# Side-chain recognition between an antibody Fv and a PqqD family chaperone

The target is a lasso peptide biosynthesis PqqD family chaperone from Paenibacillaceae.

Target sequence: MSHSLEFPNRLFTQADGNLVSDMNGEKVMLSIQSGKYYNLGEIGGRIWELIASPLSVGQITDILVNEYEVDPAECSQEVERFIQALSKEQLVRSMDALPE

Starting Fv, numbered sequentially along each chain: VH: DVQLQESGPSLVKPSQTLSLTCSVTGDSITSDYWSWIRKFPGNRLEYMGYVVAFDFTLYNPSLKSRISITRDTSKNQYYLDLNSVTTEDTATYYCANDELRYWGQGTLVTVSA VL: DIVLTQSPATLSVTPGNSVSLSCRASQSVDSYLHWYQQKSHESPRLLIKFASTRISGIPSRFSGSGSGTDFTLSINSVETEDFGMYFCQQDYDNPYTFGGGTKLEIK

All structures and outcomes described here are computed, not measured.

## Step 1

Heavy Tyr33 and Phe54 both change to Leu. Tyr33 hydrogen-bonds to the backbone of target Arg81 and Ala85, while Phe54 nestles among target Ile43, Ile47, Glu78, Val79 and Phe82.

The modelled interface deteriorates, so the starting design remains the template, the best design so far. The variant has no reliable placement, and either lost ring could be responsible.

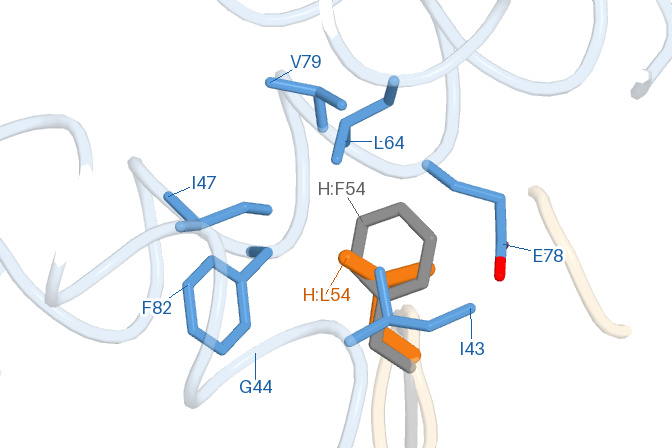
Heavy Phe54 to Leu, with the old side chain gray, the new one orange, and target residues including Ile43, Ile47 and Phe82 blue. The close-ups each come from a single predicted structure, whose polar contacts are dashed; the text goes by what most predictions agree on, which may be fewer bonds.

## Step 2

The replacements are heavy Thr30 to Ile and Phe54 to Ser. Thr30, in CDR-H1, hydrogen-bonds to target Gln77 and rests against Glu78; Phe54, in CDR-H2, occupies the largely hydrophobic pocket between target helices.

This variant comes out far behind in the prediction and cannot be placed with confidence. Small, polar serine probably leaves the pocket unfilled.

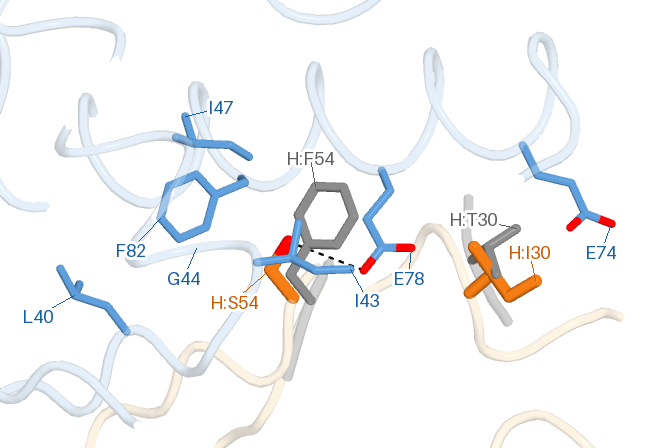
Heavy Phe54 to Ser and Thr30 to Ile, with target Ile43, Ile47, Glu74 and Glu78.

## Step 3

Heavy Tyr50 to Phe accompanies light Tyr96 to Trp. Tyr50 only grazes target Ala85 and Glu89, whereas Tyr96 hydrogen-bonds to that glutamate.

The modelled interface deteriorates sharply, and no dependable pose emerges. Both replacements remove a hydroxyl near target Glu89, which may leave its carboxylate short of partners.

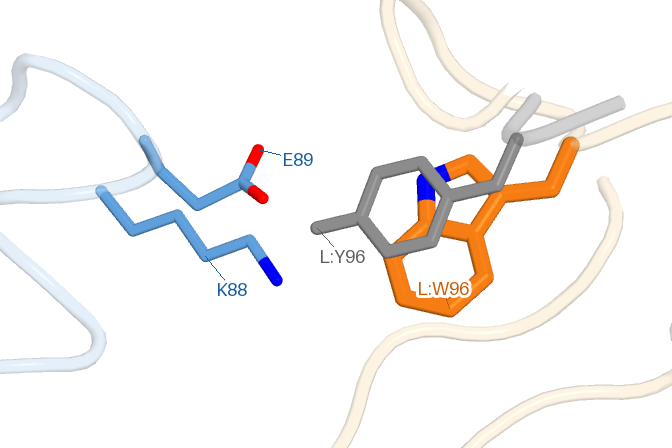
Light Tyr96 to Trp, with target Lys88 and Glu89.

## Step 4

Heavy Leu58 changes to Met and heavy Glu99 to Asp. The leucine lies against target Tyr38 and Glu89, and the glutamate hydrogen-bonds to the backbone of target Met1.

The prediction is about level, and the template stays. Met58 keeps only target Tyr38, and the shorter Asp99 finds no steady partner. New hydrogen bonds, from heavy Tyr50 to target Glu89 and between the backbones of heavy Thr57 and target Asn39, may compensate.

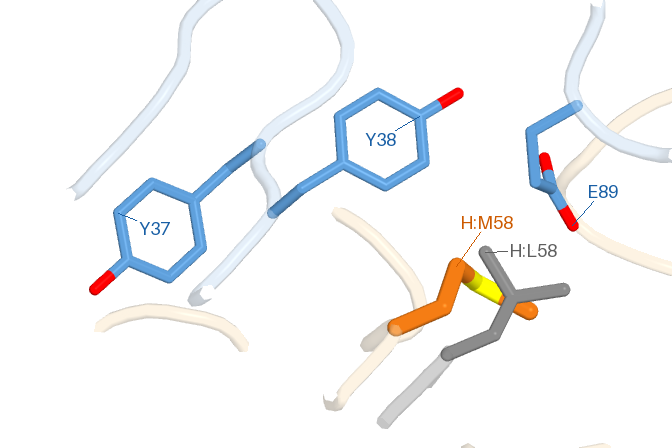
Heavy Leu58 to Met, with target Tyr37, Tyr38 and Glu89.

## Step 5

Heavy Tyr33 to Pro is paired with light Tyr96 to Trp. The first tyrosine bonds to the target backbone at Arg81 and Ala85, the second to target Glu89.

The pair falls far behind in the prediction, with no trustworthy pose. Proline may distort CDR-H1, although the bulky tryptophan, shared with step 3, is also suspect.

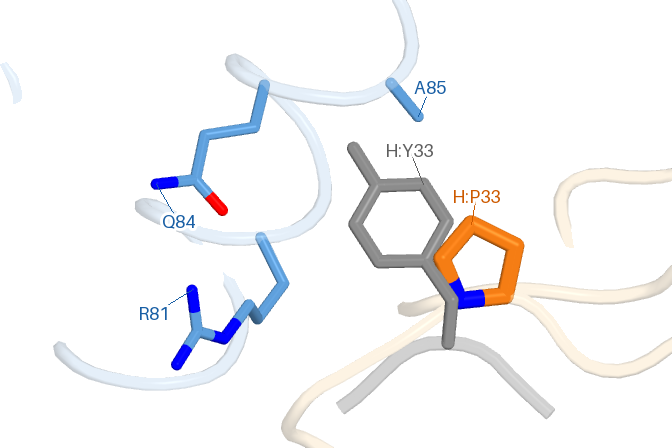
Heavy Tyr33 to Pro, with target Arg81, Gln84 and Ala85.

## Step 6

Heavy Phe54 to Leu and light Tyr96 to His alter the pocket residue and the partner of target Glu89.

The modelled interface deteriorates, and its geometry is uncertain. Leucine may underfill the pocket, or the shorter histidine may fail to reach the glutamate.

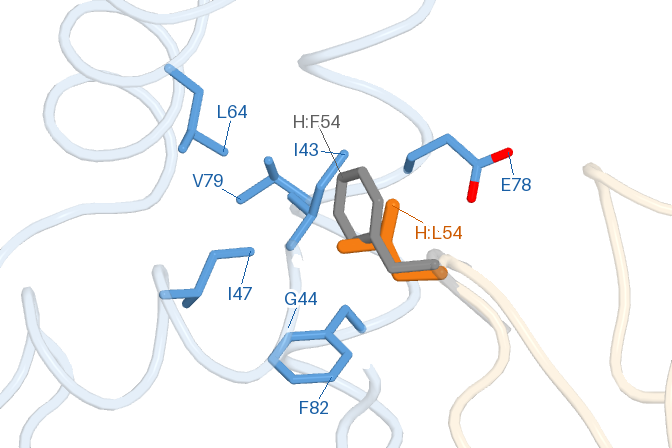
Heavy Phe54 to Leu, with target Ile43, Ile47, Leu64, Val79 and Phe82.

## Step 7

The replacements are heavy Ser31 to Arg and Asp98 to Glu. Ser31 touches target Gln77 and bonds through its backbone to target Arg81; Asp98 merely brushes target Met1.

Little changes in the prediction, and neither replacement is kept. Arg31 retains the backbone bond, and the longer Glu98 forms a salt bridge with target Lys88. Heavy Thr30 loses its bond to target Gln77, perhaps cancelling that gain.

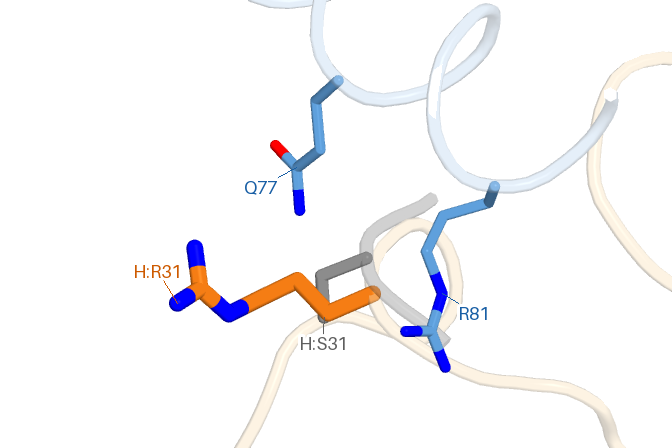
Heavy Ser31 to Arg, with target Gln77 and Arg81.

## Step 8

Heavy Thr30 to Ile is made alone, at the residue that bonds to target Gln77 and leans on Glu78.

The variant draws roughly level in the prediction, leaving the template in place. Ile30 lies against target Glu74 and Glu78, while heavy Tyr33 and Val52 lose contacts with target Arg81. New packing apparently balances the losses.

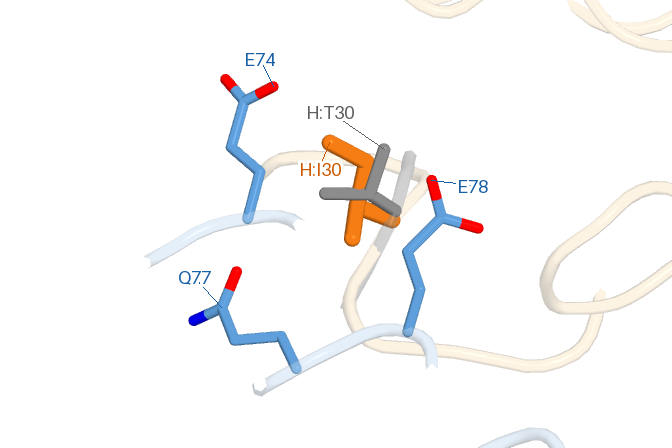
Heavy Thr30 to Ile, with target Glu74, Gln77 and Glu78.

## Step 9

Heavy Thr30 to Tyr joins heavy Glu99 to Met. The old residues hydrogen-bond to target Gln77 and the Met1 backbone, respectively.

This combination comes out behind in the prediction. Tyr30 bonds to target Glu74 and contacts Glu78, but Met99 has no steady partner, and the contacts with target Arg81 lapse as in step 8. Similar losses are tolerated in steps 4 and 8, so contacts alone do not explain the result.

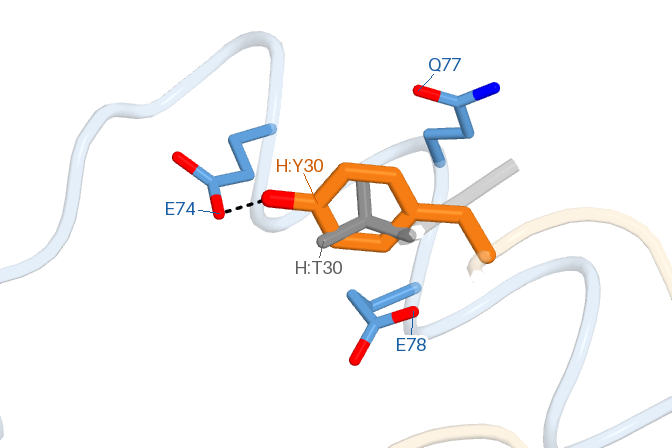
Heavy Thr30 to Tyr, with target Glu74, Gln77 and Glu78.

## Step 10

Heavy Ser31 changes to Asn and heavy Phe56 to Leu. Ser31 meets target Gln77 and Arg81. Phe56 spans target strand residues Tyr38 and Leu40 and helix residues Phe82, Ala85 and Leu86.

The modelled interface deteriorates, with no clear binding arrangement. Leucine may be too small for this broad hydrophobic patch, though an effect of Asn31 cannot be excluded.

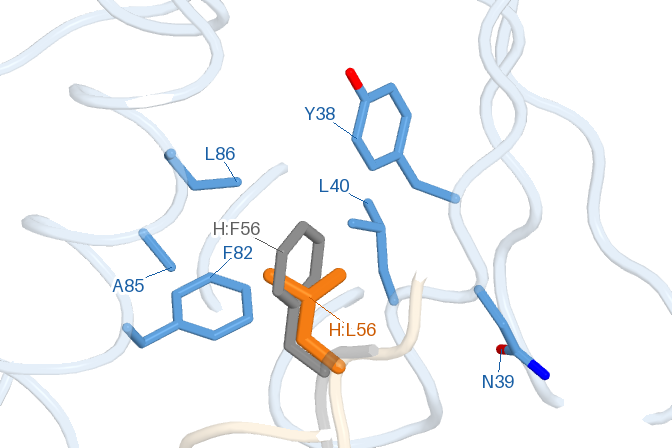
Heavy Phe56 to Leu, with target Tyr38, Leu40, Phe82 and Leu86.

## Step 11

Heavy Thr30 to Leu again alters the neighbour of target Gln77 and Glu78.

The modelled interface holds about steady, and the template is retained. Leu30 gains and loses the same contacts as isoleucine, suggesting that side-chain branching matters little here.

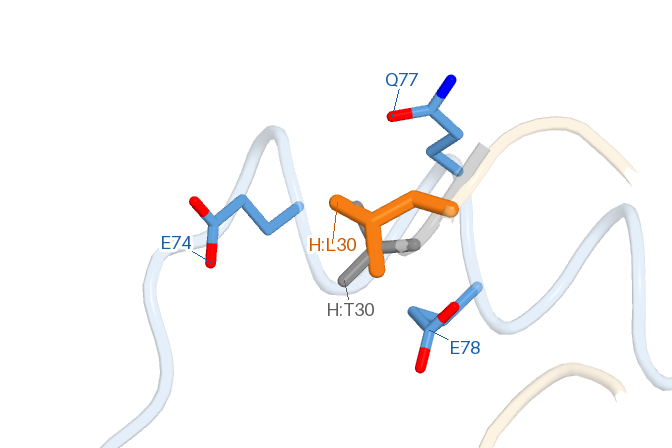
Heavy Thr30 to Leu, with target Glu74, Gln77 and Glu78.

## Step 12

Heavy Tyr50 to Ala is combined with heavy Phe54 to Glu. Tyr50 skims target Ala85 and Glu89, and Phe54 fills the pocket beside target Ile43 and Ile47.

The design ends far behind in the prediction, without a credible pose. Burying a carboxylate among hydrophobic residues next to target Glu78 is probably costly, and Ala50 may also leave a cavity.

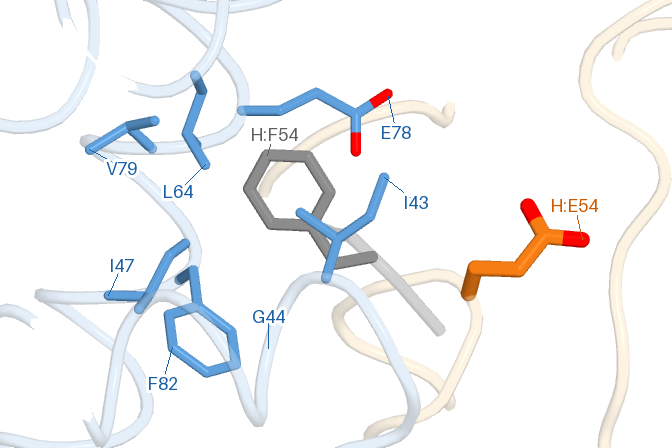
Heavy Phe54 to Glu, laid onto the template's pose, with target Ile43, Ile47, Glu78 and Phe82.

## Step 13

The replacements are heavy Ala53 to Gly and Phe56 to Met. Ala53 contacts target Glu78, Arg81 and Phe82, and Phe56 covers the patch between target strand and helix.

The modelled interface improves, and this variant becomes the template. Gly53 makes little contact, and Met56 holds the patch except for target Tyr38. Heavy Phe54 trades target Phe82 for Leu64, and heavy Thr57 gains a backbone bond with target Asn39. Glycine may let the loop settle differently, but its effect is not isolated.

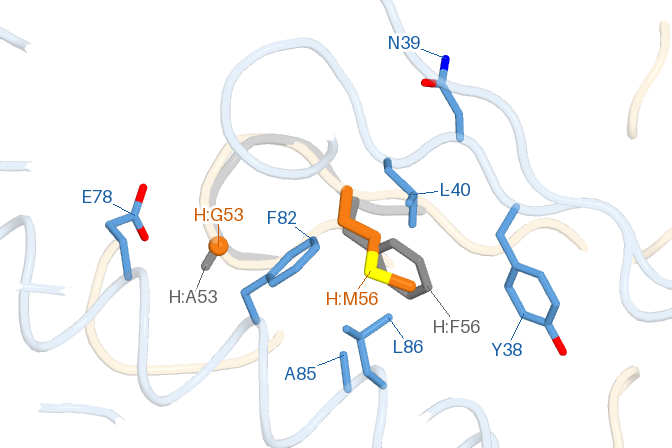
Heavy Phe56 to Met and Ala53 to Gly, with target Tyr38, Leu40, Glu78 and Phe82.

## Step 14

Heavy Tyr33 to Phe removes a hydroxyl. In the current template, this tyrosine lies against target Gln84 and Ala85 and bonds to the Ala85 backbone.

Phenylalanine comes out ahead in the prediction and is carried forward. It gives up the hydrogen bond but extends its packing to target Arg81. The ring's fit along the helix seems to matter more than the hydroxyl.

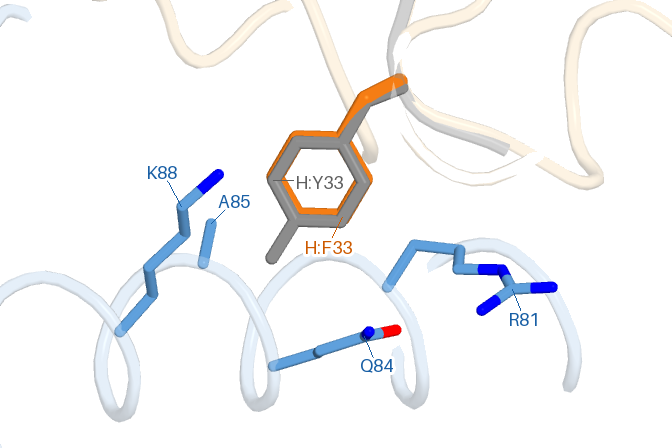
Heavy Tyr33 to Phe, with target Arg81, Gln84, Ala85 and Lys88.

## Step 15

Heavy Thr30 to Ile accompanies heavy Met56 to Phe. Thr30 engages target Gln77 and Glu78, and Met56 touches target Leu40, Phe82, Ala85 and Leu86.

The modelled interface improves, and both replacements enter the template. Ile30 lies along target Glu74, Gln77 and Glu78, and Phe56 recovers target Tyr38, although heavy Phe54 loses its backbone bond to target Glu78. Wider packing at either position could explain the gain.

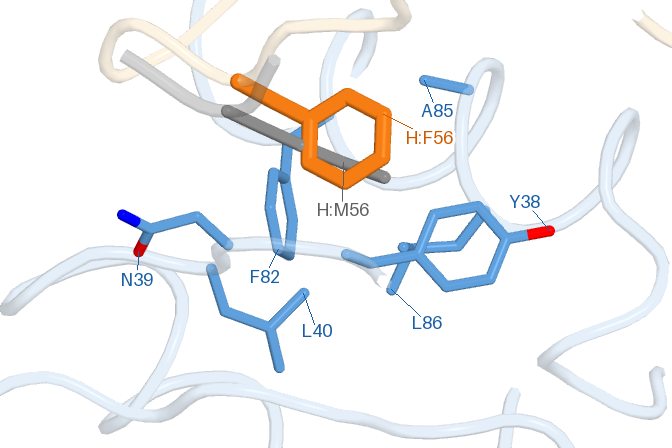
Heavy Met56 to Phe, with target Tyr38, Leu40, Phe82 and Leu86.

## Step 16

Heavy Phe56 to Met is made alone, replacing the ring that reaches from target Tyr38 to Leu86.

Methionine comes out far behind in the prediction, so Phe56 stays. Its contact with target Tyr38 disappears, as does the backbone bond from light Asn94 to target Lys36, while heavy Phe54 regains its bond to target Glu78. This isolates the value of the ring in this template, and suggests that step 13 gains despite its methionine.

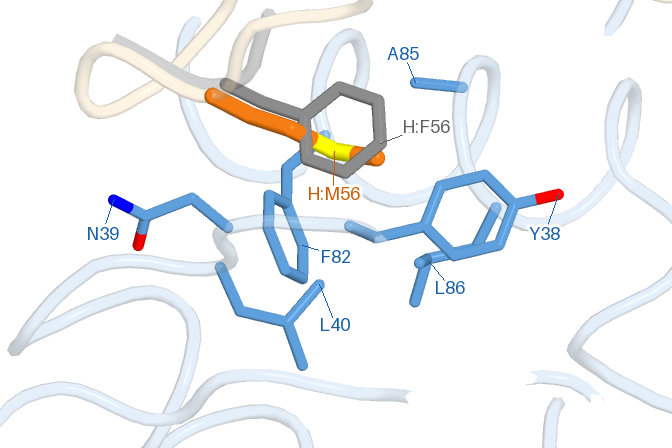
Heavy Phe56 to Met, with target Tyr38, Leu40, Phe82 and Leu86.

## What the target asks of a binder

The best design is that of step 15, far ahead of the start in the prediction. It differs from the start by heavy Ile30, Phe33 and Gly53.

Final sequence: VH: DVQLQESGPSLVKPSQTLSLTCSVTGDSIISDFWSWIRKFPGNRLEYMGYVVGFDFTLYNPSLKSRISITRDTSKNQYYLDLNSVTTEDTATYYCANDELRYWGQGTLVTVSA VL: DIVLTQSPATLSVTPGNSVSLSCRASQSVDSYLHWYQQKSHESPRLLIKFASTRISGIPSRFSGSGSGTDFTLSINSVETEDFGMYFCQQDYDNPYTFGGGTKLEIK

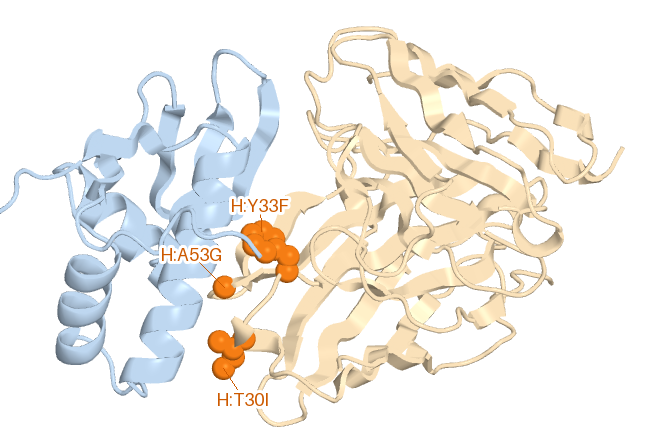
The final complex, with the target pale blue, the binder pale orange, and side chains that differ from the start as orange spheres.

The predictions favor an aromatic core: heavy Phe54 among target Ile43, Ile47, Leu64 and Val79; heavy Phe56 across target Tyr38, Leu40, Phe82 and Leu86; and heavy Phe33 along the target helix from Arg81 to Ala85. Glycine appears to suit heavy position 53, and an aliphatic residue is accepted at heavy position 30. Around this core, modelled salt bridges join heavy Arg71 to target Glu78, light Asp91 to target Lys88, and light Asp93 to target Lys36, though no replacement tests them.

The predictions disfavor giving up the ring at heavy position 56. On the less direct evidence of paired replacements, they also disfavor smaller or charged residues at heavy position 54, leucine or proline at heavy position 33, and tryptophan or histidine in place of light Tyr96.